Interviewer: A tyrosine, one of several on neighbouring strands, marks our site on human T cell receptor alpha variable 26-1. The target sequence is: KTTQPTSMDCAEGRAANLPCNHSTISGNEYVYWYRQIHSQGPQYIIHGLKNNETNEMASLIITEDRKSSTLILPHATLRDTAVYYCIVRV

The 64-residue minibinder starts as: QIPEEEIIEFAFNAALVDSPGVEEEERQLAKRDIRRFKREVREAGITDPRARRLLAEADRLLAQ

Predicted starting complex, target first:
């Protein structure tokens, strides 16, 4: 399943928080985040099942009931301007 | 007759399959979702020309 894509224009040097609602998520489905920068193919960002995750690009915060999550870009710049996709998949 | 959300998801997964910079694991996840899309379209009995074109595109993507 996928949610509607989100366009993000970033103010340089600030954290960006992108929400995702997935109230129908099942127990074996992961939350994946991708982005698509203009004229480029999709880029993987991060994924998680139920624990919060952090990597070089982002943090993913998943609620205890797993019905929503937030992608955090801790130092968003204009280079992070993209369409962001939140995708739930097995 | 295909819901718009399903068309958007198909287009995104197609972009993942066609992208040369995508890791093979991500490509295979995209292909799995494309297979699910095909199954759902067939089970719903959707046969209009747009659906037929999307199913043909799905077959092309899965053959890669």

Designer: That design has no reliably predicted pose. All structures and binding outcomes here come from computation, not measurement.

Interviewer: Is aspartate in place of Glu9, in the binder's first helix, expected to increase affinity?

Designer: No, little change is expected. The side chain shortens but keeps its charge, and neither version docks convincingly. The start remains our reference, the best design so far.

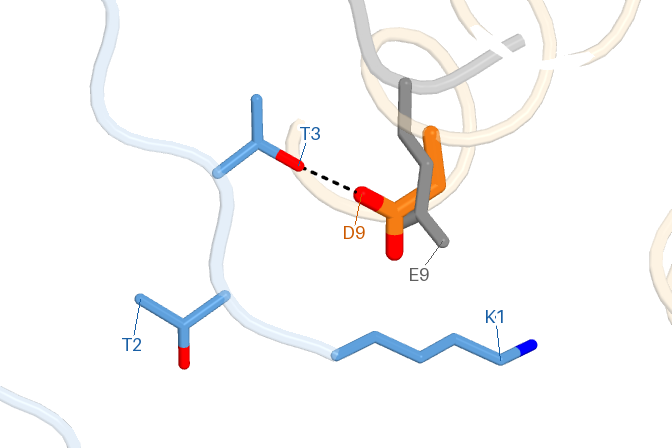
Aspartate (orange) in place of Glu9 (gray), with target Lys1, Thr2 and Thr3 (blue). These views use one predicted model apiece and draw its polar contacts as dashes; a bond that most other predictions lack is treated as absent in the text.

Interviewer: Explain what that mutation does alongside proline in place of Glu23, histidine in place of Glu26 and glutamate in place of Arg36.

Designer: The set greatly enhances predicted binding, and a defined pose appears. His26, in the second helix, nestles against target Tyr32, Tyr34 and Tyr44, hydrogen bonding to Tyr34. Pro23, in the binder's loop, rests on target Tyr44. Asp9 meets target Lys1 and hydrogen bonds to Thr3, while Glu36 has no lasting contact. Rings plausibly suit the tyrosines better than glutamates do, but no single mutation can take the credit. All four enter the reference.

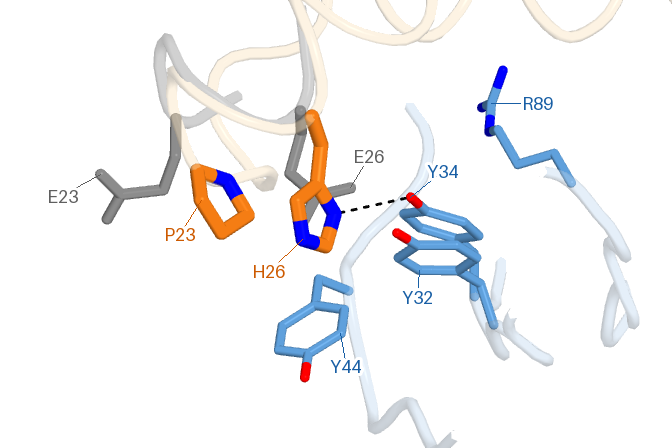
Histidine in place of Glu26 and proline in place of Glu23, with target Tyr32, Tyr34 and Tyr44.

Interviewer: Would you expect methionine in place of Phe12, arginine in place of Ala15, valine in place of His26 and glutamine in place of Asp33 to loosen the hold?

Designer: Yes, the predicted hold loosens sharply, leaving no clear pose. In the reference, Phe12 fills a patch around target Tyr34, Pro42, Tyr85 and Ile87, Ala15 touches that proline, and Asp33 forms salt bridges with target Lys1 and Arg89. With His26 also changed, blame is hard to assign.

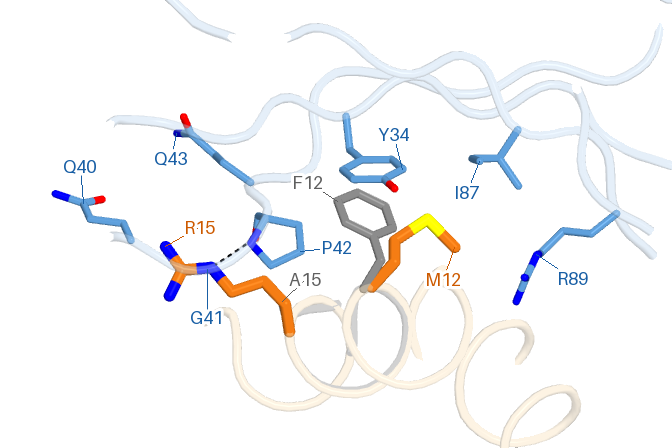
Methionine in place of Phe12 and arginine in place of Ala15, with target Tyr34, Pro42 and Ile87.

Interviewer: Are isoleucine in place of Phe12, tyrosine in place of Leu16 and tyrosine in place of His26 expected to increase affinity?

Designer: No, a large decrease is expected, with no settled pose. All three original side chains touch target Tyr34, so reshaping them together may spoil the fit around its ring.

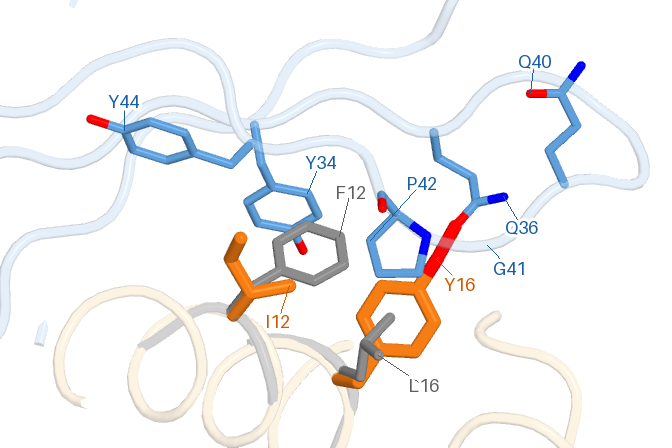
Isoleucine in place of Phe12 and tyrosine in place of Leu16, with target Tyr34, Pro42 and Tyr44.

Interviewer: Explain what happens with phenylalanine in place of Ala15, glutamine in place of Gly21, and tyrosines in place of His26 and Leu29.

Designer: They impair predicted binding, and the candidate sits differently. Residue 15 leaves target Pro42 for Thr2, Tyr85 and Ile87. The other three positions disengage, losing Gly21's backbone hydrogen bond with target Tyr44, His26's tyrosine contacts and Leu29's contact with target Arg89. The added bulk may not fit the original arrangement.

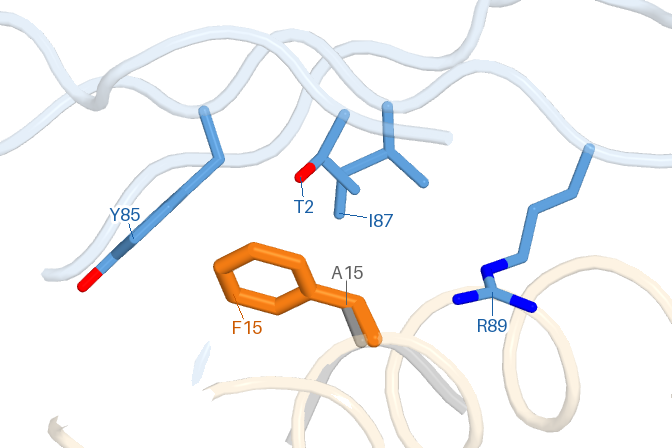
Phenylalanine in place of Ala15, with target Thr2, Tyr85 and Ile87.

Interviewer: Would you expect phenylalanine in place of Glu5 to loosen the hold?

Designer: Yes, the modelled hold loosens. Glu5, in the first helix, only grazes target Lys1 and Thr2, and phenylalanine finds no stable partner. Binder Ile8 and Phe12 also lose target Thr3. Perhaps a negative charge near the lysine helps even without close contact.

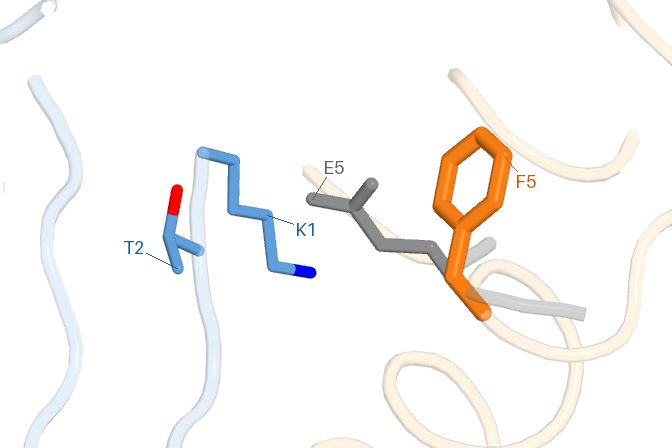
Phenylalanine in place of Glu5, with target Lys1 and Thr2.

Interviewer: Should leucine in place of Glu5, asparagine in place of Asp9 and valine in place of His26 increase affinity?

Designer: No, a large decrease is expected, and docking becomes uncertain. Two acids near target Lys1 disappear, and valine cannot reproduce histidine's hydrogen bond. Either loss could contribute.

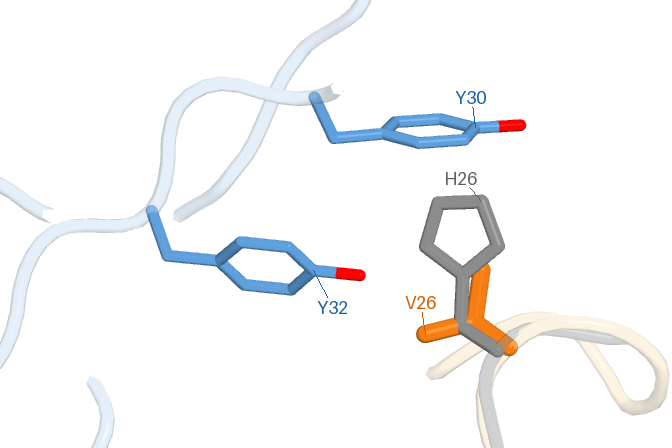
Valine in place of His26, with target Tyr30 and Tyr32.

Interviewer: Explain the effect of aspartates in place of Ser19 and Gly21, glutamate in place of His26 and serine in place of Arg32.

Designer: They severely impair predicted binding. The pose changes and all four positions disengage. Besides His26's contacts, the binder loses hydrogen bonds to the target backbone: from Ser19 to Pro42, Gly21 to Tyr44 and Arg32 to Val90.

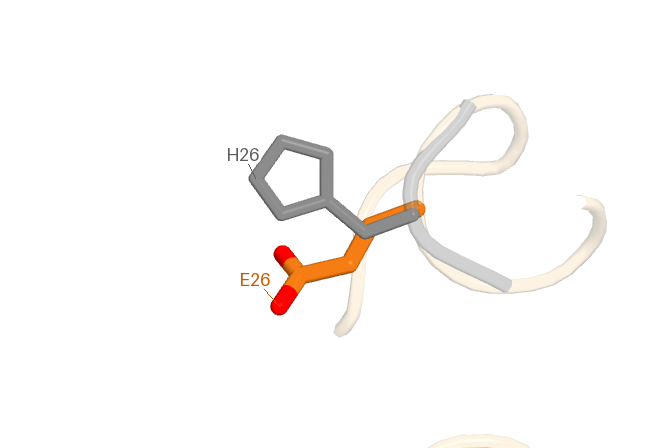
Glutamate in place of His26, with the old binder laid onto the new pose.

Interviewer: Would you expect serine in place of Ala15 and isoleucine in place of Leu16, with those same mutations at 26 and 32, to loosen the hold?

Designer: Yes, it is predicted to loosen greatly, with no dependable pose. Ala15 and Leu16 normally cover target Pro42. Added polarity and altered branching may disturb that packing, though losing His26 could be enough.

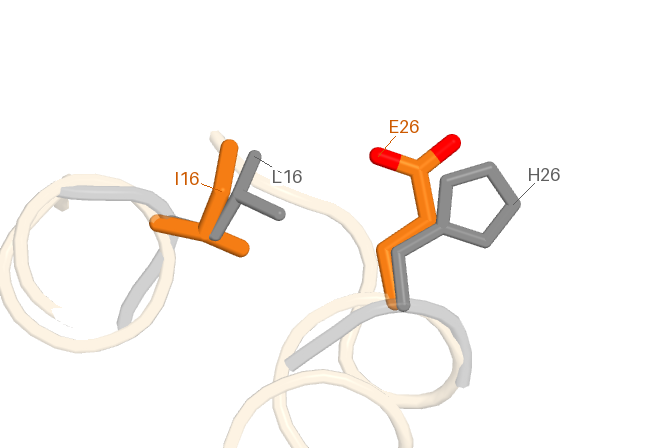
Glutamate in place of His26 and isoleucine in place of Leu16, with the old binder overlaid.

Interviewer: Is tyrosine in place of Asp9 expected to increase affinity?

Designer: No, about the same affinity is expected, so the reference stays. Tyrosine still touches target Lys1 but gives up the hydrogen bonds to Thr3. Binder Glu6 and Glu40 gain salt bridges to that lysine, which may compensate.

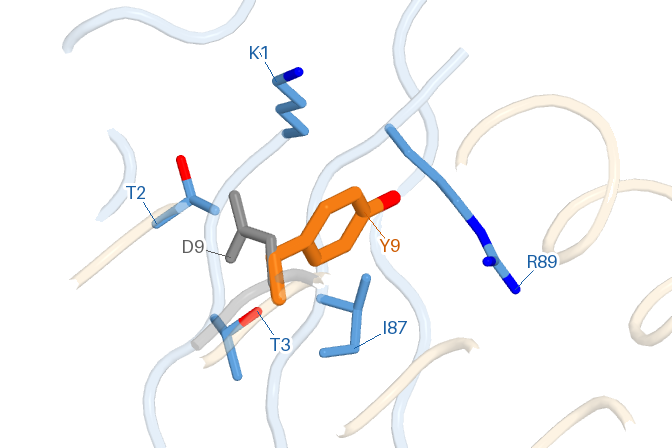
Tyrosine in place of Asp9, with target Lys1, Thr2 and Thr3.

Interviewer: Explain what serine in place of Arg32 does alone.

Designer: It impairs predicted binding. Arg32, in the second helix, lies near the like charge of target Arg89, but also hydrogen bonds to the backbone of target Val90. Serine reaches neither, and binder Asn13 loses its hydrogen bond to target Arg89. Those bonds apparently outweigh the repulsion.

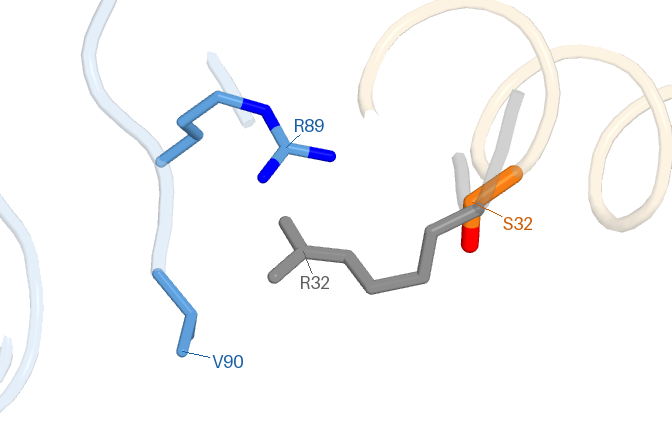
Serine in place of Arg32, with target Arg89 and Val90.

Interviewer: Would you expect aspartate in place of Ser19, glutamate in place of His26 and lysine in place of Glu36 to loosen the hold?

Designer: Yes, the computed hold is far looser, with no clear pose. Glu36 has no firm contact to lose, so suspicion falls on the new acids, where Ser19 meets the target backbone and His26 meets the tyrosines.

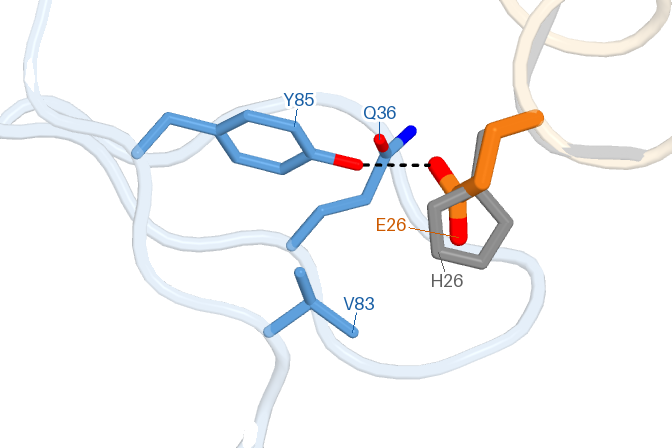
Glutamate in place of His26, with target Gln36, Val83 and Tyr85.

Interviewer: Is leucine in place of His26 expected to increase affinity?

Designer: No, a large decrease is expected. The pose shifts, and leucine touches target Tyr32 and His47, abandoning Tyr34 and Tyr44. This candidate isolates position 26 and suggests that hydrophobic bulk cannot replace a compact, hydrogen-bonding ring.

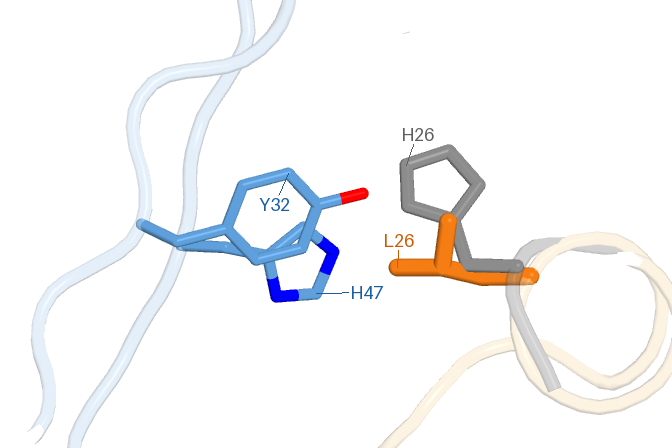
Leucine in place of His26, with target Tyr32 and His47.

Interviewer: Explain what methionine in place of Gly21 does.

Designer: It slightly enhances predicted binding. This loop position keeps its backbone hydrogen bond with target Tyr44, and now lays a side chain along target Gln40, Gly41, Pro42 and Gln43. That extra packing probably explains the gain. Met21 joins the reference.

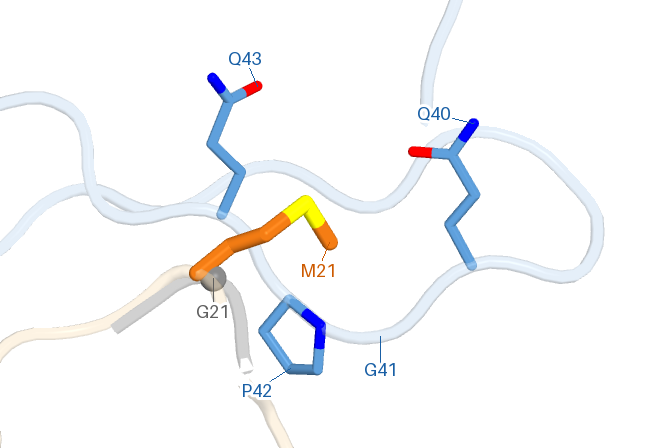
Methionine in place of Gly21, with target Gln40 through Gln43.

Interviewer: Would you expect glycine in place of Met21, serine in place of Pro23, glutamate in place of His26 and leucine in place of Asp33 to loosen the hold?

Designer: Yes, it loosens greatly in the prediction. The binder sits differently, with none of these positions engaged. Loop packing, the tyrosine contacts and Asp33's salt bridge to target Arg89 vanish together, so their costs cannot be separated.

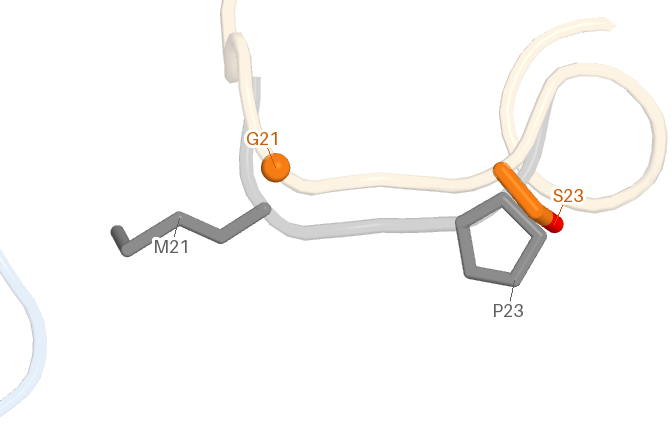
Glycine in place of Met21 and serine in place of Pro23, with the old binder overlaid.

Interviewer: Is arginine in place of Met21 expected to increase affinity?

Designer: No, essentially no change is expected. Arginine keeps the backbone bond and trades some packing for hydrogen bonds to target Gln40 and Gln43, seemingly an even exchange. The reference keeps methionine.

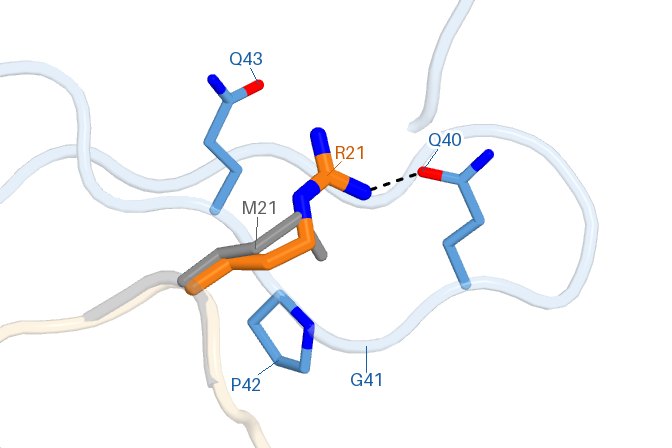
Arginine in place of Met21, with target Gln40 through Gln43.

Interviewer: Explain the effect of leucine in place of Asp9, glutamate in place of Asp18, tyrosine in place of Met21 and arginine in place of Glu36.

Designer: They impair predicted binding. Leu9 touches target Thr2 but loses the hydrogen bonds to Thr3, and Tyr21 covers less of the target loop. Residue 18 stays out of contact, while Arg36 removes an acid that brushes target Lys1. Several small losses may add up.

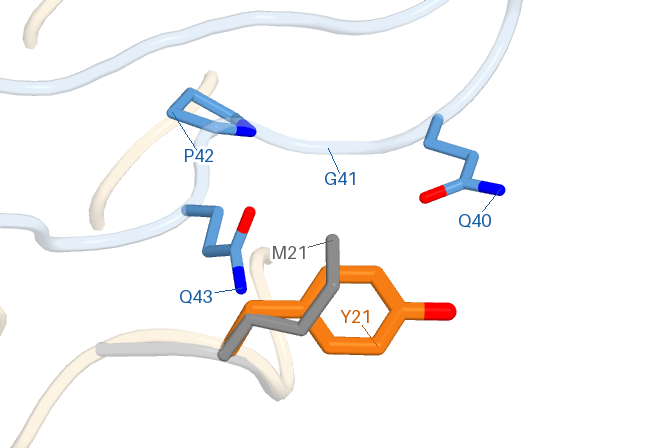
Tyrosine in place of Met21, with target Gln40 through Gln43.

Interviewer: Would you expect methionine in place of Phe12, aspartate in place of Asn13 and arginine in place of Met21 to loosen the hold?

Designer: No, the predicted hold tightens slightly, making this the reference. Met12 keeps phenylalanine's partners and adds target Thr3. Asp13 replaces a hydrogen bond to target Arg89 with salt bridges to both it and Lys1. Arg21 hydrogen bonds to target Gln40, Gln43 and the Gly41 backbone. Arginine alone makes little difference, so the gain probably involves the other mutations or the combination.

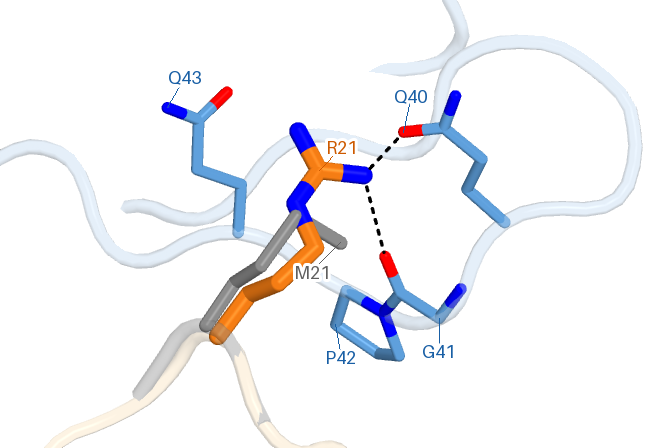
Arginine in place of Met21, with target Gln40, Gly41, Pro42 and Gln43.

Interviewer: Which candidate is best overall?

Designer: That last one, predicted to bind far better than the start, with a confidently modelled interface: QIPEEEIIDFAMDAALVDSPRVPEEHRQLAKRDIREFKREVREAGITDPRARRLLAEADRLLAQ

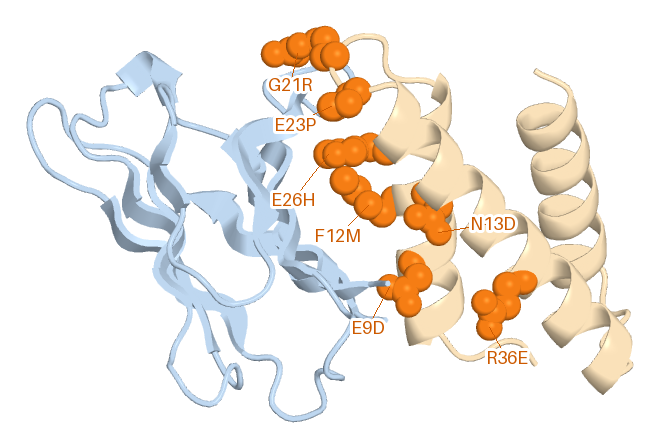
The final complex, with the target pale blue, the binder pale orange and side chains differing from the start as orange spheres.

Interviewer: What does this target want from a binder?

Designer: The predictions favor histidine at binder position 26 against target Tyr32, Tyr34 and Tyr44, supported by Val22 and Pro23. They favor nonpolar side chains over target Pro42: phenylalanine or methionine at 12, alanine at 15 and leucine at 16. In the binder's loop, Ser19 and residue 21 hydrogen bond to the target backbone, and a long, flexible methionine or arginine suits 21. Aspartates at 13 and 33 complement target Lys1 and Arg89, while position 9 accepts aspartate or tyrosine.

They argue against phenylalanine at 5, serine at 32 and especially replacing His26. Every candidate that gives up that histidine is predicted to bind worse, although only leucine is tried alone.